The starting design was a 94-residue minibinder that lay against a GIY-YIG endonuclease homologous superfamily domain-containing protein from Catovirus, possibly a single domain of it.

Target: MENIIENQWSCYILKSLNPLYQNRTYVGSTNSVKRRIRQHNGNLTGGARATSIMRPNEFMCVLTGFPNKISALRCEWLLKHPNGTRKGNEKYSGIIGKINGVNYLLTQSEKWKLRSENCNIKIWIKEDLVGYLDINTFGNNIEVFLC

Starting binder: MSVRRGRVEFFDNGRLRAPDSEGVVGNPVRAVRRPDGRRVYVLTVSDVAEALAYLRRLARREPGVELIIRVRNPNVDIEALAEAVERVIREARR

Here is the predicted structure of the unmutated complex.
Amino acid sequence: MENIIENQWSCYILKSLNPLYQNRTYVGSTNSVKRRIRQHNGNLTGGARATSIMRPNEFMCVLTGFPNKISALRCEWLLKHPNGTRKGNEKYSGIIGKINGVNYLLTQSEKWKLRSENCNIKIWIKEDLVGYLDINTFGNNIEVFLC
Amino acid sequence: MSVRRGRVEFFDNGRLRAPDSEGVVGNPVRAVRRPDGRRVYVLTVSDVAEALAYLRRLARREPGVELIIRVRNPNVDIEALAEAVERVIREARR
Repeated sequence: MENIIENQWSCYILKSLNPLYQNRTYVGSTNSVKRRIRQHNGNLTGGARATSIMRPNEFMCVLTGFPNKISALRCEWLLKHPNGTRKGNEKYSGIIGKINGVNYLLTQSEKWKLRSENCNIKIWIKEDLVGYLDINTFGNNIEVFLC
Repeated sequence: MSVRRGRVEFFDNGRLRAPDSEGVVGNPVRAVRRPDGRRVYVLTVSDVAEALAYLRRLARREPGVELIIRVRNPNVDIEALAEAVERVIREARR
């Protein structure tokens, strides 16, 4: 996934490949997914504590096509807080839960709709996870790529 | 031409586990893409007859397009469906 996504503002979801952390995920944003995954996996400095515990990490879903950094950061925040609350929400936790968060963001989130400067979003998703996307409910401005 | 290895998977959408898995409706008509631009159809269906009907139309209209069939019904025999899918693809080559 990261080797085919050129440097650009991206919002991403990592999943753990560690058998001890099978449903652990991490949401972030970056201007280089290729560099960022190396940081999370310890090949470069600047990773995150949350992802160091669950190494190795891989991208399960990446959103691209943001017009600027602010839009990517807003997407990250909304994926971390899909209903605007900081309380834990099992519906949006874990691998499937984070995809459910993407579905909500792109189809039902008023906060995203009112500020969607992102007219043409590309979703890059692991092939075994594409079935959890509600593709037919997305607007025509959304493209999906299987990885 | 053929659909390349139509993958048939049981996919308990689980709703995305939402009860509005009722919002997972009908037959998907939207293609997705491989990074190289090739189109892939992801069909979400409730039963075998639905899956095969869509496959027959798709295989004649777009031979060689890749297909992923998601079946929401957990009682579907995935192996029997895979055999039926392969038969439909062969017949569409006529």

The binder's third strand paired with the target's last strand, with R33 making backbone hydrogen bonds to target V144 and L146. Nearby, binder R30 hydrogen-bonded to the target backbone, R7 and R34 formed salt bridges with target E127, and F11 rested on target G131 and Y132. Every structure and outcome here was computed, and none was measured.

## Design 1: R30F, P35T, R70Q

Binder R30 had bonded to the backbone of target I135, F138, G139 and I142, while P35 touched target I4 and R70 touched target G131. The new complex was likely about as tight as the starting one, so the changes were dropped. In a shifted pose, F30 lay against target I135, T35 bonded to target N3, and Q70 to the target backbone at G131. New contacts may have offset the lost bonds.

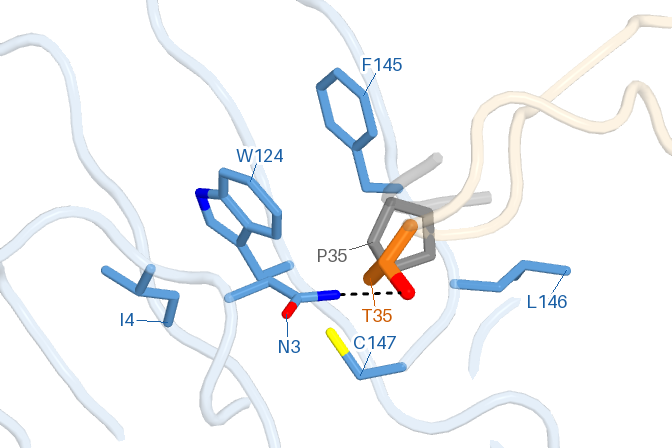
P35T near target N3, I4 and W124, with the old side chain gray, the new one orange and target residues blue. Throughout, dashed lines are the polar contacts of just the one model drawn; the discussion ignores those that don't recur across predictions.

## Design 2: R34V

R34, on the binder's third strand, had paired with target E127. I'd call this change a heavy loser for predicted binding, and it was discarded. No reliable pose emerged. Valine is short and uncharged, so losing the salt bridge was a plausible cause.

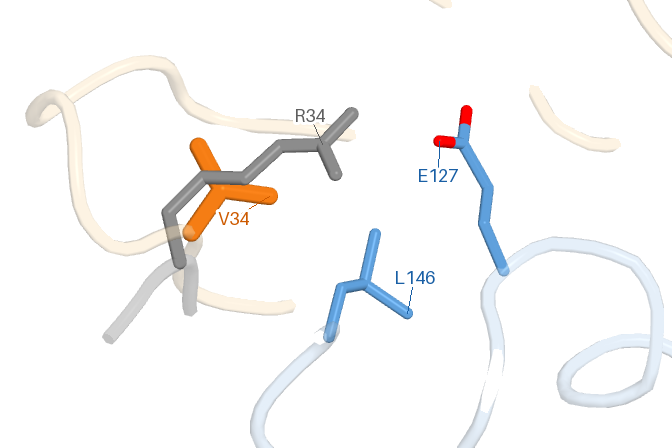
R34V with target E127 and L146.

## Design 3: A18N, G23A, I78L

Neither the binder's loop residues A18 and G23 nor I78 in its second helix had touched the target consistently. Together the changes were favorable for predicted binding, and this became the working design. N18 grazed target I96 and N100, while A23 and L78 stayed clear. Such faint contact did little to explain the gain.

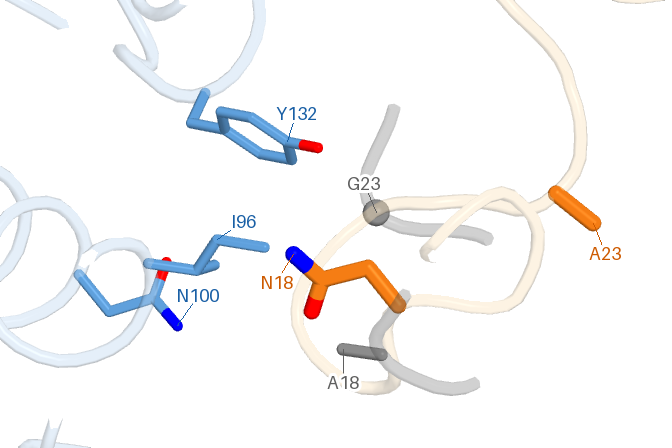
A18N and G23A near target I96, N100 and Y132, with the old binder laid onto the new pose.

## Design 4: F11L, R34Y, R70Q

Binder F11 had brushed target D128 and Y132, R34 had paired with target E127, and R70 had bonded to that glutamate's backbone. The resulting complex was likely looser than with the working design, which stayed. L11 lost contact, Y34 hydrogen-bonded to target E127, and Q70 bonded to the target backbone at G131. Giving up the charge at 34 may again have hurt, though the other changes could have contributed.

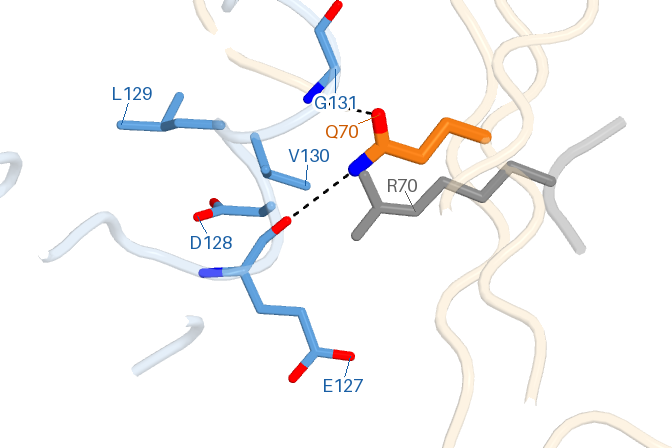
R70Q beside target E127 through G131.

## Design 5: R4E, F11Y, P28D

The old binder residues had made only glancing contacts: R4 with target E127, F11 with target D128 and Y132, and P28 with target N136. I'd call the trio a loser for predicted binding, and none was kept. The pose moved, E4 and Y11 made no lasting contact, and R30 lost two bonds to the target backbone. Added negative charge may have suited this acidic patch poorly.

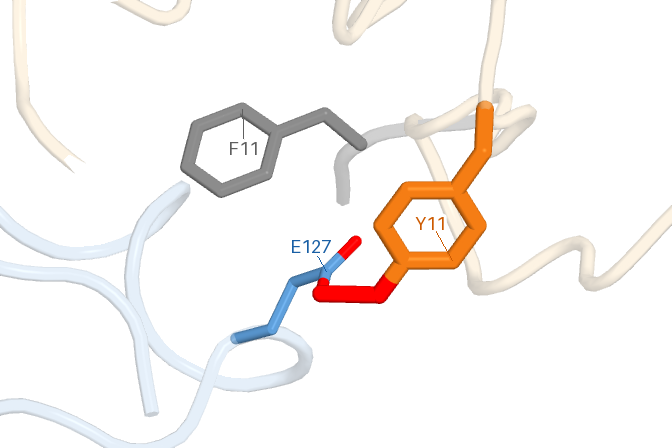
F11Y and target E127, with the old binder laid onto the new pose.

## Design 6: T44A

T44, on the binder's fourth strand, had no stable contact with the target. The change was predicted to be unfavorable and was set aside. A44 made no contact either, yet the pose shifted. Threonine favors strands more than alanine does, so the effect may have come through the binder's own sheet.

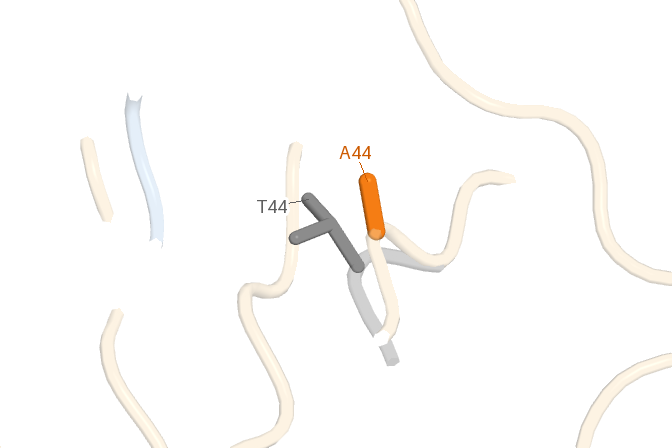
T44A, with the old binder laid onto the new pose and no target residue near enough to draw.

## Design 7: R30W

Binder R30 had lain against target I135 and F138 and bonded to the backbone of target F138, G139 and I142. The complex with tryptophan was likely far looser, so arginine stayed. The model found no trustworthy pose. Tryptophan cannot reproduce arginine's fan of hydrogen bonds, but phenylalanine had been tolerated in design 1 alongside other changes, so bulk may also have mattered.

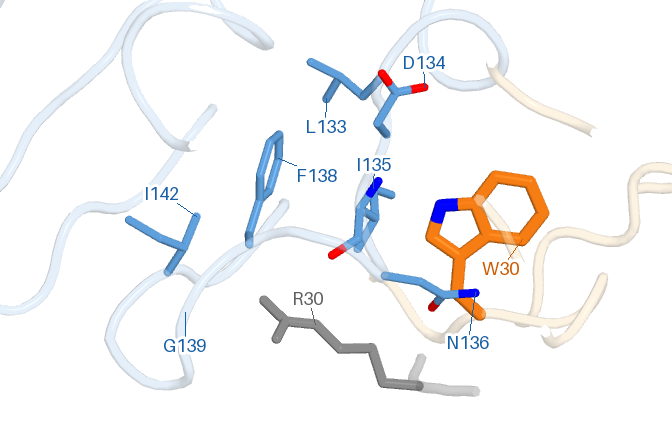
R30W beside the target's L133 to I142 stretch.

## Design 8: S21T

S21, in a binder loop, had not engaged the target steadily. I'd call this change a winner for predicted binding, and it entered the working design. T21 hydrogen-bonded to target D134 and nestled against target N103 and Y104, while binder N18 and V24 gained contacts too. Threonine keeps the hydroxyl and adds a methyl group, which probably helped seat the loop.

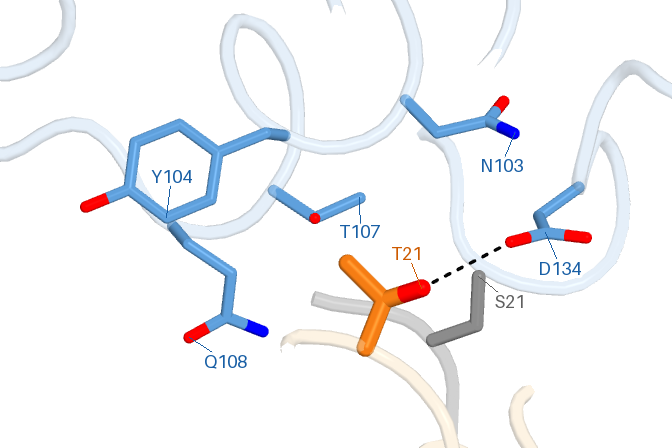
S21T near target N103, Y104 and D134, with the old binder laid onto the new pose.

## Design 9: F11I, R33E, R70E

Binder F11 had covered target D128, G131 and Y132. R33 had paired with the target strand and formed a salt bridge with target E143, while R70 bonded to target G131, L133, D134 and N136. The combination was strongly unfavorable for predicted binding and was dropped. No dependable pose remained. Two charge reversals facing acidic residues were suspects, as was the lost aromatic ring, but this design could not separate them.

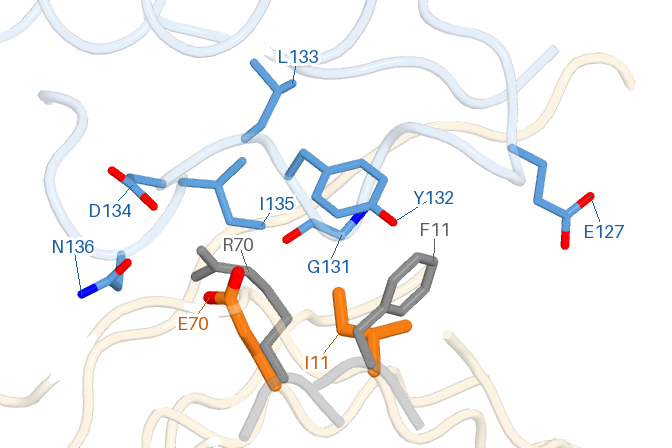
R70E and F11I near target E127 and G131 through N136, with the variant laid onto the earlier pose.

## Design 10: N18A, G26I, N27A

In the binder's long loop, N18 had bonded to target Y92, G26 had skimmed target N136, and N27 had bonded to N136 backbone to backbone. This complex was likely looser, and the working design stood. All three positions lost contact as the pose shifted. Removing an amide and stiffening a glycine may have unseated the loop.

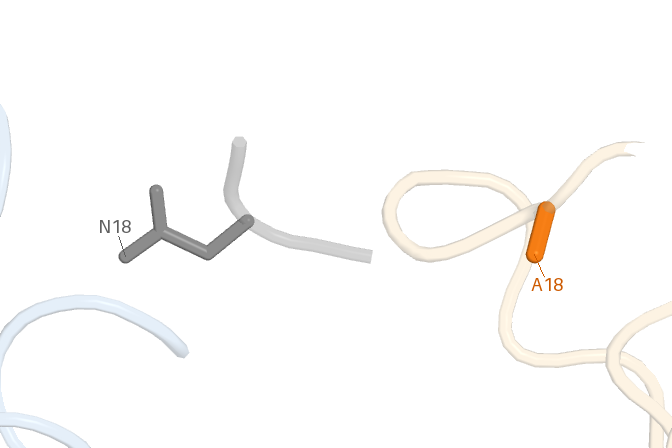
N18A, with the old binder laid onto the new pose and no target residue near enough to draw.

## Design 11: E9I, D20E

E9, on the binder's second strand, had sat close to the like-charged target E127. D20 had a salt bridge to target K91 and contacts with target Y92 and Y104. I'd call the pair a winner for predicted binding, and both were carried forward. I9 leaned on target E127, E20 kept its bonds to target K91 and Y92, and F11 reached target L129 and V130. Relief of charge repulsion was a likely reason, though neither change was tested alone.

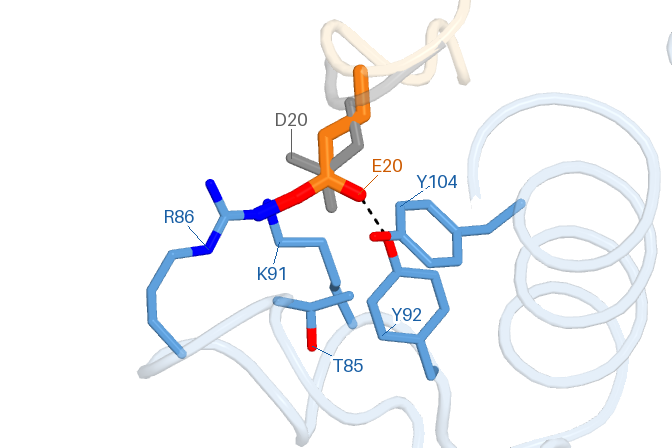
D20E near target K91, Y92 and Y104.

## Design 12: V32I

V32, on the binder's pairing strand, had rested on target V144 and L146. The change was predicted to be neutral and was not adopted. I32 touched target I135 and V144, apparently trading one hydrophobic contact for another.

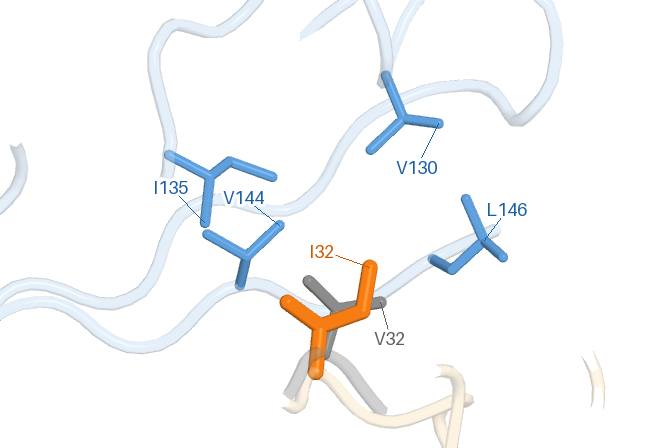
V32I among target V130, I135, V144 and L146.

## Design 13: G26K, N27D

Binder G26 had grazed target N136, and N27 had shared a backbone bond with it. The new complex was likely looser, so neither change stayed. Both new residues bonded to target N136, and K26 touched target T137, but binder T21, V24 and V25 each lost a contact. Local gains may have cost the rest of the loop its fit.

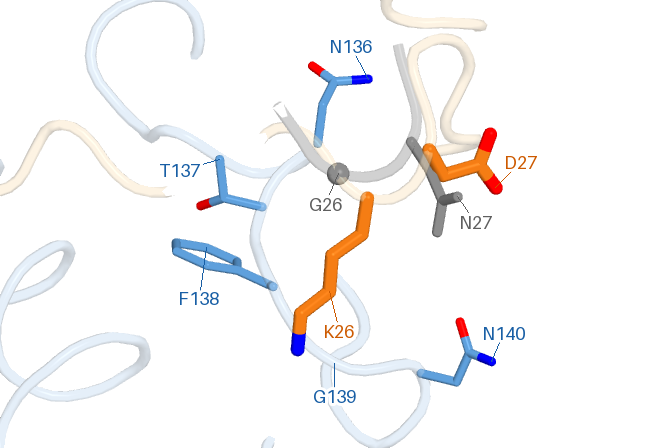
G26K and N27D beside target N136 through N140.

## Design 14: N13P, L16Y, V32I

Binder N13 had bonded to the target backbone at G131, L16 had touched target I96 and Y132, and V32 had touched target V144 and L146. I'd call this set a winner for predicted binding, and it became the working design. P13 settled on target Y132, Y16 and I32 kept their predecessors' partners, and N18 gained a bond to target D134. Since V32I alone had been neutral, the two loop changes probably mattered more, perhaps by stiffening the loop and placing rings against the tyrosine.

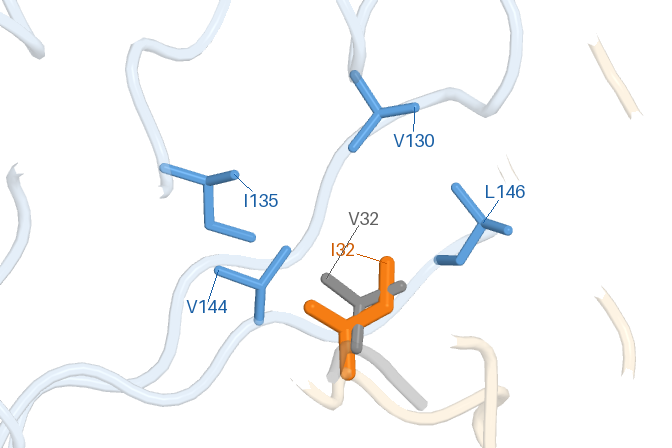
V32I with target V130, I135, V144 and L146.

## Design 15: R33E

Binder R33 had bonded to the backbone of target V144 and L146, touched target F145 and formed a salt bridge with target E143. The reversal was neutral for predicted binding and was not kept. E33 lost the salt bridge but preserved the rest, suggesting that strand pairing mattered more than charge here. That pointed toward F11I or R70E in design 9, although the background had since changed.

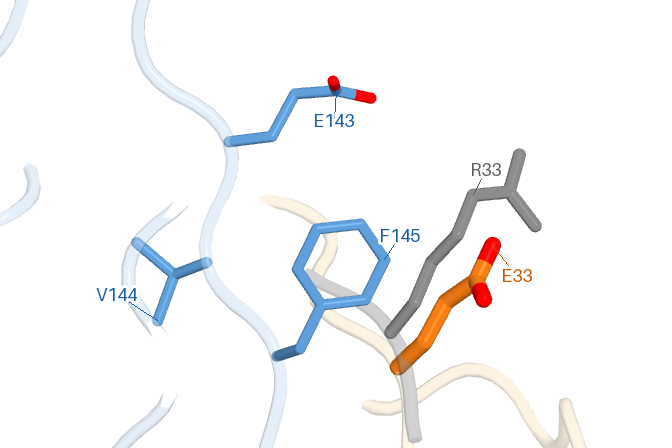
R33E beside target E143, V144 and F145.

## Design 16: I9A, T44A

Binder I9 had leaned on target E127, and T44 by now touched target N136. The complex was likely looser, and both changes were dropped. A9 lost contact and A44 kept it, while N18 and T21 lost contacts with target D134. T44A had already been unfavorable alone, so the cost of I9A remained uncertain.

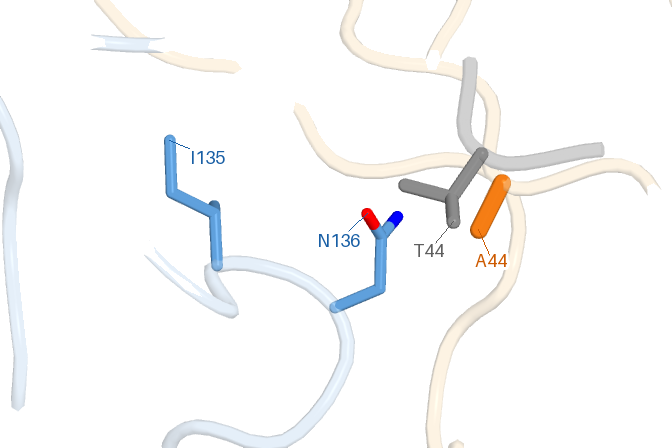
T44A near target I135 and N136.

## The resulting binder

Design 14 was the best overall, predicted to bind far better than the start and with a confidently modelled interface. It carried E9I, N13P, L16Y, A18N, D20E, S21T, G23A, V32I and I78L.

Final binder: MSVRRGRVIFFDPGRYRNPETEAVVGNPVRAIRRPDGRRVYVLTVSDVAEALAYLRRLARREPGVELIIRVRNPNVDLEALAEAVERVIREARR

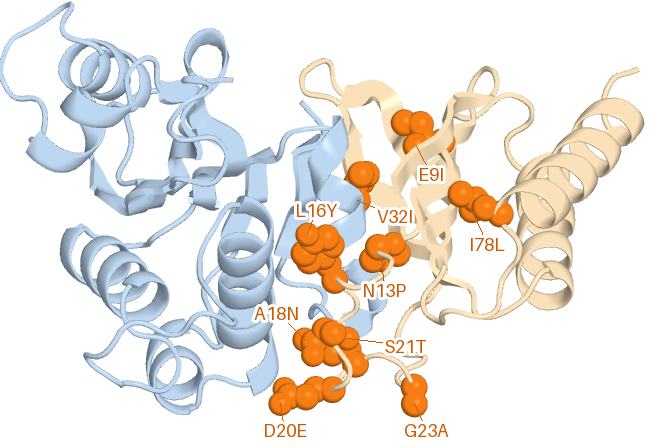
The final complex, with the target pale blue, the binder pale orange and side chains that differ from the start as orange spheres.

The predictions favored a binder strand paired with target V144 through L146, with valine or isoleucine at binder position 32 and some freedom of charge at 33. They favored arginine at 34 facing target E127, at 30 against the target backbone from I135 to I142, and, less certainly, at 70 near target D134. Around target Y132, the preferred design placed binder F11, P13 and Y16. In the long loop it had threonine at 21 bonding to target D134, an acid at 20 for target K91, and backbone bonds to target N136.

The predictions argued against valine at binder position 34, tryptophan at 30 and alanine at 44. With less certainty, because those changes came in groups, they also discouraged acids near target E127 and D134 and replacement of binder G26 and N27.